Client: The target is a response regulatory domain-containing protein from Leptospira, possibly a single domain of it. The site is a mostly helical surface with adjoining loops.

Target sequence: MNFWLIDDDTIYIMIAKRFLAKDGRTKKLRDFQDGEVALKQLQTLSTNSEELPDAILLDINMPFMDGWQFLDEFKKIQGGLAKKITIFMVSSSVDERDIVKANSFPEVKGYLSKPLTQDHIQRLYNDLT

Starting minibinder, 75 residues: SLSPKEIKRLQPKGAALAELYEFEEEHDDENETEQDERIKRIFRDFYKQYKKANPEERVMLGLEYEAKFKAVLAQ

Structure prediction before any mutation:
């Protein structure tokens, strides 16, 4: 599986990437510290299913374009992408209002607290398979 | 000194770094880069101290080593 991590905190990215990289089911990993850059890359790769992610780990609290703004823009472009992409929302705090809001997006499969560790990665794969 | 609330807020990142170290020690990696070797040395040094630390010290170690990891990752 191909994963993209969209999070402005390089330490949370490093932790998640290193856990994911040790799982033999993980094929390609990319990370973005800016949601707008990630959206542009999705559009550039729109017909390239091998380079597109199968899942995105999307941080809610980012500067400039937060995770909700990313989802709003993603909804507009997802129909033109070569494959279906699953979103997992991630946050450093659990907020029931954010969980309810995440459930209103059909693209969002789950909501996880970060830092993501081995147990979270196993849950991600269970949800994807 | 840190309040219980500040410890609870700041603790998870250091705890996840410690868990990652334990996980990587259990899993071989044949294709390590020079950056991976530097990161491993920082992890090893962090973990030695983390294991012996109380909760407040663990938070402070997490913050200190976060800065060290960020410096290596920026290279």
């Amino acid at each position: 599986m191909n994963f993209w991590l969209i999070d402005d905190d390089t330490i949370y990215i490093m932790i998640a990437k290193r856990f994911l990289a040790k799982d033999g089911r993980t094929k390609k990993l990319r990370d973005f510290q800016d949601g707008e850059v990630a959206l542009k890359q999705l559009q550039t790769l729109s017909t390239n299913s091998e380079e597109l992610p199968d899942a995105i780990l999307l941080d809610i609290n980012m500067p400039f374009m937060d995770g909700w703004q990313f989802l709003d823009e993603f909804k507009k472009i997802q129909g033109g992408l070569a494959k279906k992409i699953t979103i997992f929302m991630v946050s450093s705090s659990v907020d029931e209002r954010d969980i309810v809001k995440a459930n209103s997006f059909p693209e969002v499969k789950g909501y996880l607290s970060k830092p993501l560790t081995q147990d979270h990665i196993q849950r991600l794969y269970n949800d994807l398979t | 000194s840190l309040s219980p609330k500040e410890i609870k807020r700041l603790q998870p990142k250091g705890a996840a770094l410690a868990e990652l170290y334990e996980f990587e020690e259990e899993h071989d990696d044949e294709n390590e880069t020079e950056q991976d070797e530097r990161i491993k040395r920082i992890f090893r040094d962090f973990y030695k101290q983390y294991k012996k630390a109380n909760p407040e010290e663990r938070v402070m170690l997490g913050l200190e080593y976060e800065a060290k990891f960020k410096a290596v990752l920026a290279q």

Consultant: The site includes the target's hydrophobic I11, M14, I15, F19 and P115, along with charged D9, R18 and K22. All structures here are modelled, and the outcomes are computed from them rather than measured. Each step mutates the template, meaning the best binder so far.

Client: Take K13->D with L20->R. Binder K13 forms a salt bridge with target D9 and touches I11 and Y12, while L20 rests against target I15, R18 and F19.

Consultant: The pair ranks far worse, with no reliable placement on the target. Aspartate may repel D9, and arginine brings charge to a largely hydrophobic spot beside R18. Either could be responsible.

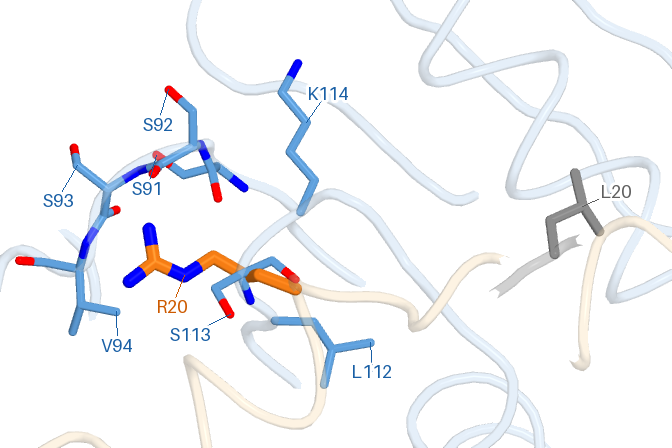
L20->R is overlaid on the template's pose with target S91 to V94 and L112 to K114, the old side chain gray, the new one orange and target residues blue. Throughout, dashed lines are the polar contacts of just the one model drawn; the text goes by what most predictions agree on, which may be fewer bonds.

Client: What about H27->D with F69->V? H27 grazes target K22, and F69 lies against target I11 and M14.

Consultant: This ranks far lower, and its pose is uncertain. Valine may be too short to fill the ring's space, though its effect cannot be separated from the loop mutation.

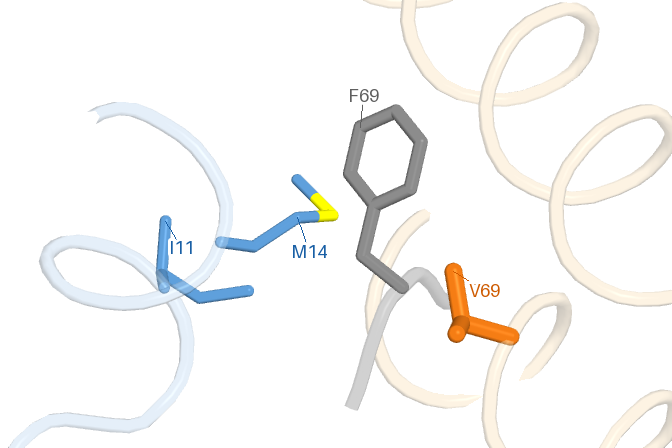
F69->V is overlaid on the template's pose beside target I11 and M14.

Client: And D28->P? That loop aspartate only brushes target K22.

Consultant: It ranks far better and becomes the template. Proline brushes K22 just as lightly, so contacts do not explain the gain. It may stiffen the loop beside binder D29, which pairs with K22.

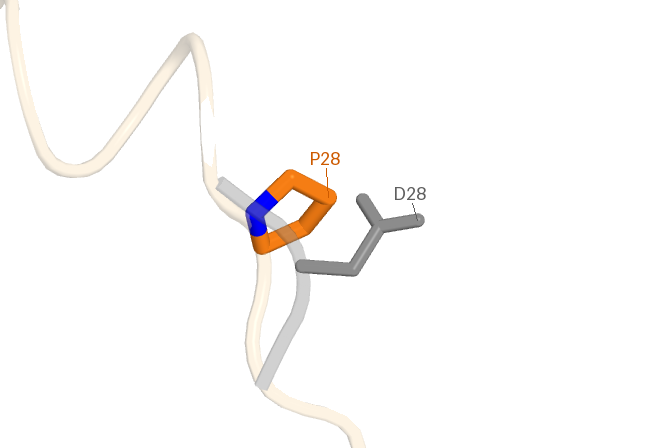
D28->P is shown with no target residue close enough to draw.

Client: How does E24->L fare? E24 makes a salt bridge with target R18 and leans on K22.

Consultant: It is predicted to diminish binding sharply. No dependable pose emerges, plausibly because leucine offers no negative charge to these two basic residues.

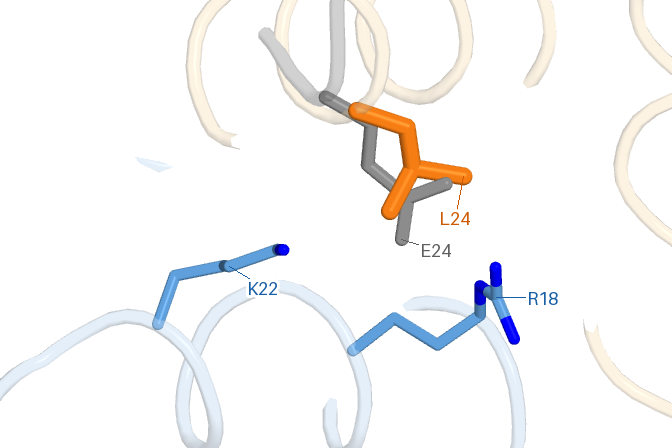
E24->L is overlaid on the template's pose beside target R18 and K22.

Client: What of M60->E with L63->R, in the third helix? Neither original residue has steady contact with the target.

Consultant: That step ranks much lower. The new residues make no steady contact either, but binder F43 loses target M14. Replacing two hydrophobic side chains with charged ones may disturb how the binder's helices fit together.

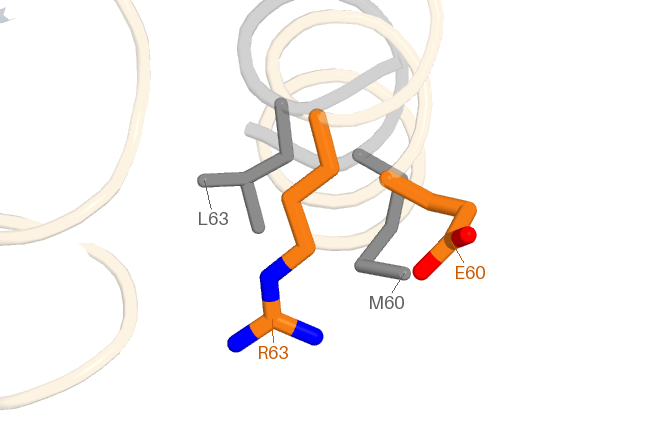
M60->E and L63->R are shown with the old binder overlaid on the new pose and no target residue nearby.

Client: Consider E19->A. Binder E19 sits against target F19 and T117.

Consultant: It ranks far worse. Alanine scarcely reaches F19, and binder K13 loses its contacts with target D9, I11 and Y12. The longer glutamate probably helps seat the whole first helix.

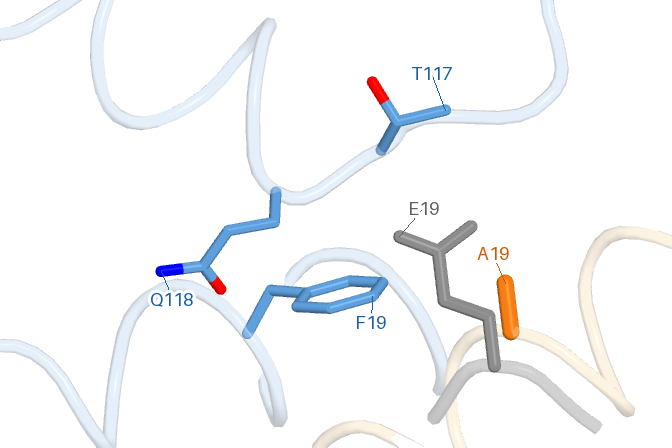
E19->A is shown with target F19, T117 and Q118.

Client: What does K13->Y do, replacing the lysine that pairs with target D9 and touches I11 and Y12?

Consultant: The variant ranks lower. Tyrosine hydrogen-bonds to D9 and contacts target I11, Y12, I15 and P115, and binder E66 is no longer close to D9. However, binder P12 loses target P115. The bulky ring may shift the helix, offsetting its added contacts.

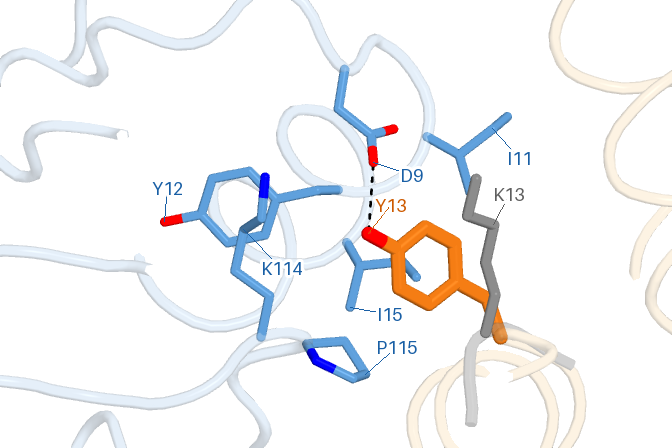
K13->Y is shown with target D9, I11, Y12, I15 and P115.

Client: And A16->L? The alanine nestles against target I15 and P115.

Consultant: This is predicted to diminish binding greatly. Leucine keeps both contacts, but binder K13 loses target D9, I11 and Y12. A larger side chain here probably wedges the surfaces apart.

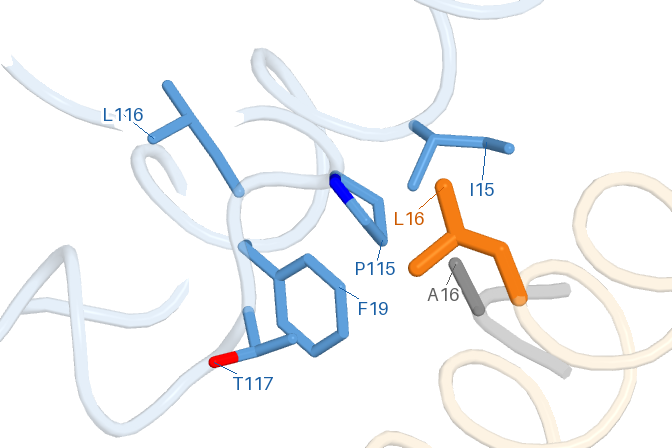
A16->L is shown with target I15, F19, P115 and T117.

Client: Its neighbor L17 also touches target I15. How does L17->F compare?

Consultant: It ranks far below the template and has no well-defined pose. Phenylalanine is still hydrophobic, so the likely problem is fitting a broad, rigid ring into leucine's space.

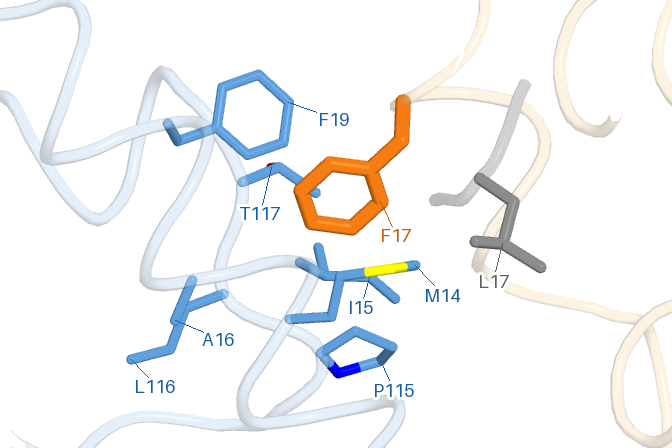
L17->F is overlaid on the template's pose near target M14, I15, F19 and P115.

Client: In the second helix, I39 skims target R18 and F43 rests on target M14. What happens with I39->Q and F43->W?

Consultant: Together they rank much worse. Glutamine hydrogen-bonds to R18, and tryptophan touches M14 and R18, but binder D36 loses its salt bridge to R18 and binder F69 loses M14. Tryptophan's bulk or the loss of a hydrophobic isoleucine may upset the surrounding packing.

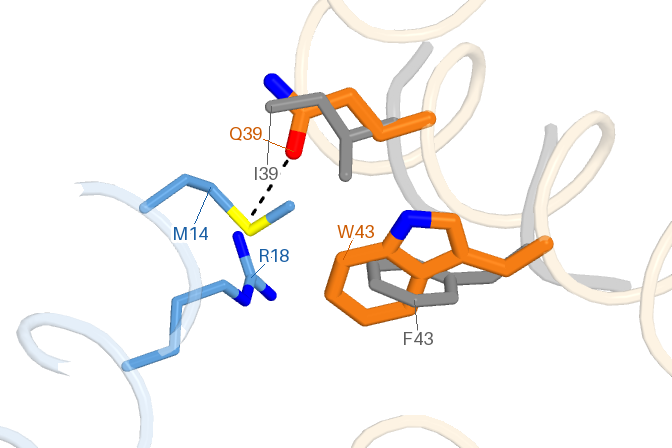
I39->Q and F43->W are shown with target M14 and R18.

Client: How about E19->Y with F23->L? Binder E19 contacts target F19 and T117, and F23 contacts target F19, K22 and Q118.

Consultant: The combination ranks far lower and cannot be placed reliably. Both mutations reshape the surface that meets target F19, which may spoil the fit, but neither can be blamed alone.

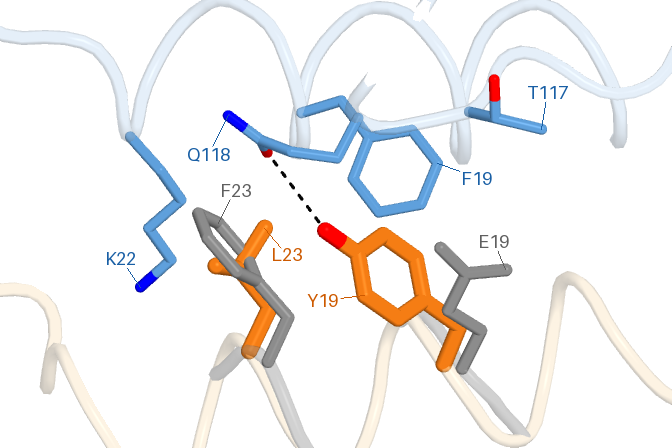
E19->Y and F23->L are shown with target F19, K22, T117 and Q118.

Client: Back to E24, with its salt bridge to target R18 and contact with K22. What about E24->K?

Consultant: Reversing the charge is predicted to diminish binding severely, and the pose is unresolved. Lysine probably repels R18 and K22. Since neutral leucine also fares badly, losing the acid may be damaging enough.

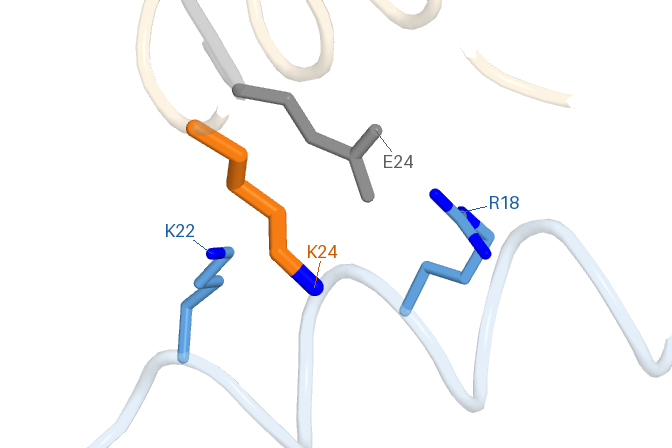
E24->K is overlaid on the template's pose beside target R18 and K22.

Client: Binder D36 forms a salt bridge with target R18 too. What does D36->Q do?

Consultant: It ranks about the same, so the template keeps aspartate. Glutamine has no steady target contact, suggesting that this bridge is dispensable. Two salt bridges to the same arginine need not matter equally.

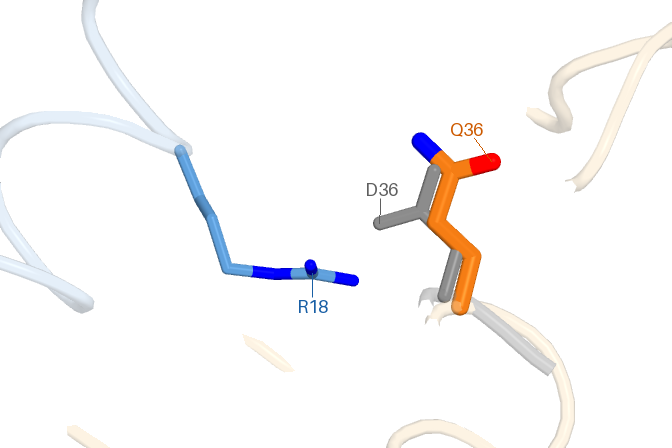
D36->Q is shown with target R18.

Client: And F23->M, where the ring lies against target F19, K22 and Q118?

Consultant: That ranks far worse, leaving no trustworthy pose. Flexible methionine probably cannot replace a flat aromatic surface against F19. The earlier pair containing F23->L is consistent with that reading.

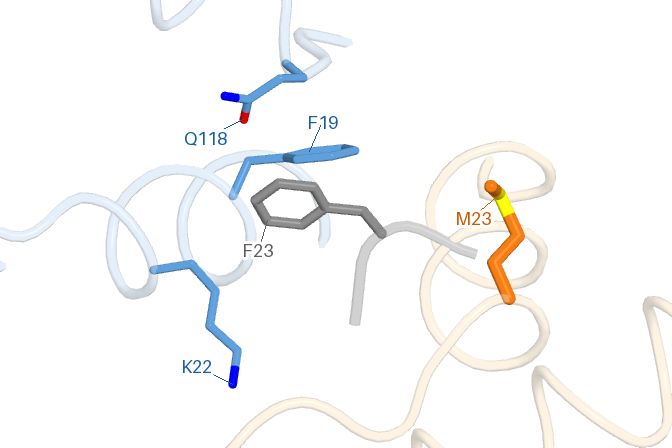
F23->M is overlaid on the template's pose beside target F19, K22 and Q118.

Client: Binder E66 touches target I11 and sits near the like charge of D9. How does E66->L do?

Consultant: It ranks much lower. Leucine keeps the I11 contact and removes the like-charge pairing, but binder K13 loses target I11 and Y12. Perhaps the glutamate helps position that lysine, a role that would outweigh any repulsion.

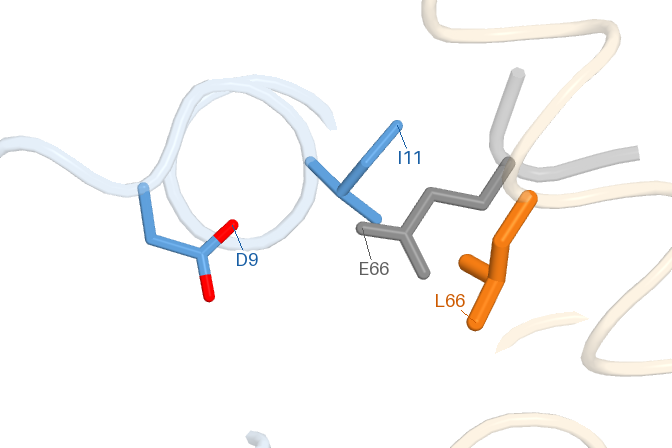
E66->L is shown with target D9 and I11.

Client: What about R44->K? This second-helix arginine has no lasting contact with the target.

Consultant: It is predicted to boost binding, and joins D28->P in the template. Lysine has no lasting contact either, so the interface offers no explanation.

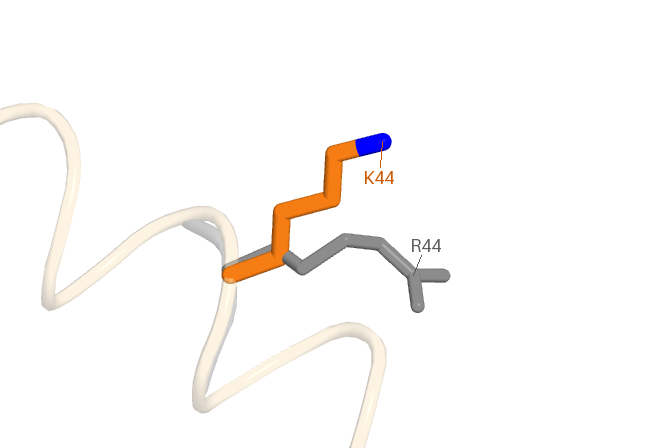
R44->K is shown with no target residue close enough to draw.

Client: Consider A16->T with E24->F. A16 touches target I15 and P115, while E24 pairs with target R18 and touches K22.

Consultant: This step ranks far worse, with no convincing pose. Branched threonine may crowd a tight spot, and phenylalanine cannot form the salt bridge. Both ideas fit the single mutations at these positions, though their shares here are unknown.

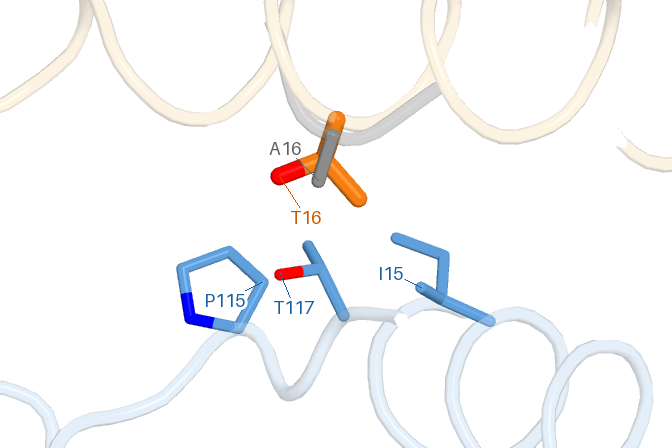
A16->T is overlaid on the template's pose beside target I15, P115 and T117.

Client: And K13->L with F69->L? K13 bridges to target D9 and touches I11 and Y12, and in this template F69 rests on target M14.

Consultant: The pair ranks higher and is carried forward. L13 lightly touches target I11, Y12, I15 and P115, and L69 grazes I11 and M14. Elsewhere, binder E19 gains a hydrogen bond to the backbone of target Q118, F43 reaches target R18, and L73 reaches target T10, while E66 loses target I11. The leucines may let the binder settle more favorably, though neither can be credited alone. The D9 salt bridge appears unnecessary in this combination.

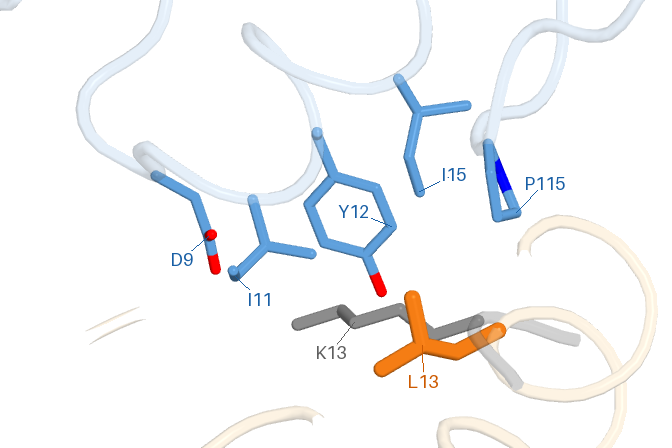
K13->L is shown with target D9, I11, Y12, I15 and P115.

Client: Which design ranks best overall?

Consultant: The one carrying K13->L, D28->P, R44->K and F69->L. It ranks far better than the start, and its interface is predicted with confidence.

Final sequence: SLSPKEIKRLQPLGAALAELYEFEEEHPDENETEQDERIKRIFKDFYKQYKKANPEERVMLGLEYEAKLKAVLAQ

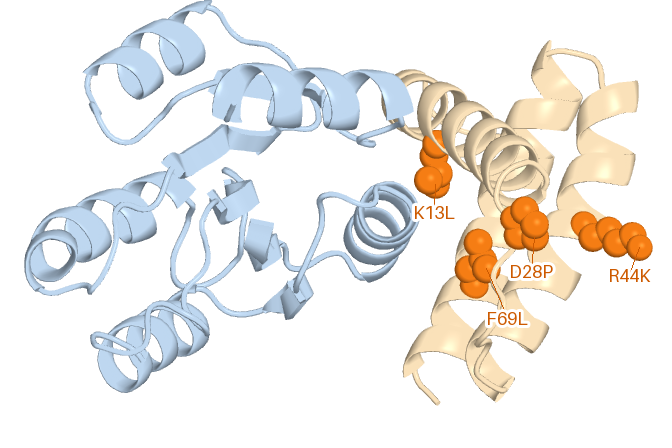
The final complex shows the target in pale blue and the binder in pale orange, with side chains that differ from the start as orange spheres.

Client: So what does this target want from a binder?

Consultant: The predictions favor a first helix closely fitted to target I15, F19 and P115. On the binder, that means small A16, aliphatic L17, aromatic F23 and the long side chain of E19, which also reaches target T117 and Q118. L20 probably belongs in that group, though it is never changed alone.

They also favor negative charge facing target R18 and K22, above all at binder E24. Binder D36 tolerates glutamine, while the contribution of D29 is untested. Binder F43, K70 and L73 cover the target's T10, I11 and M14, and leucines at binder positions 13 and 69 are favored as a pair. Proline at 28 and lysine at 44 help despite little or no direct contact.

The predictions argue against extra bulk at binder positions 16 and 17, tyrosine at 13, alanine at 19, losing the ring at 23 or the acid at 24, charging 60 and 63 together, and leucine at 66. A new contact or a removed repulsion can still rank worse when contacts elsewhere are lost.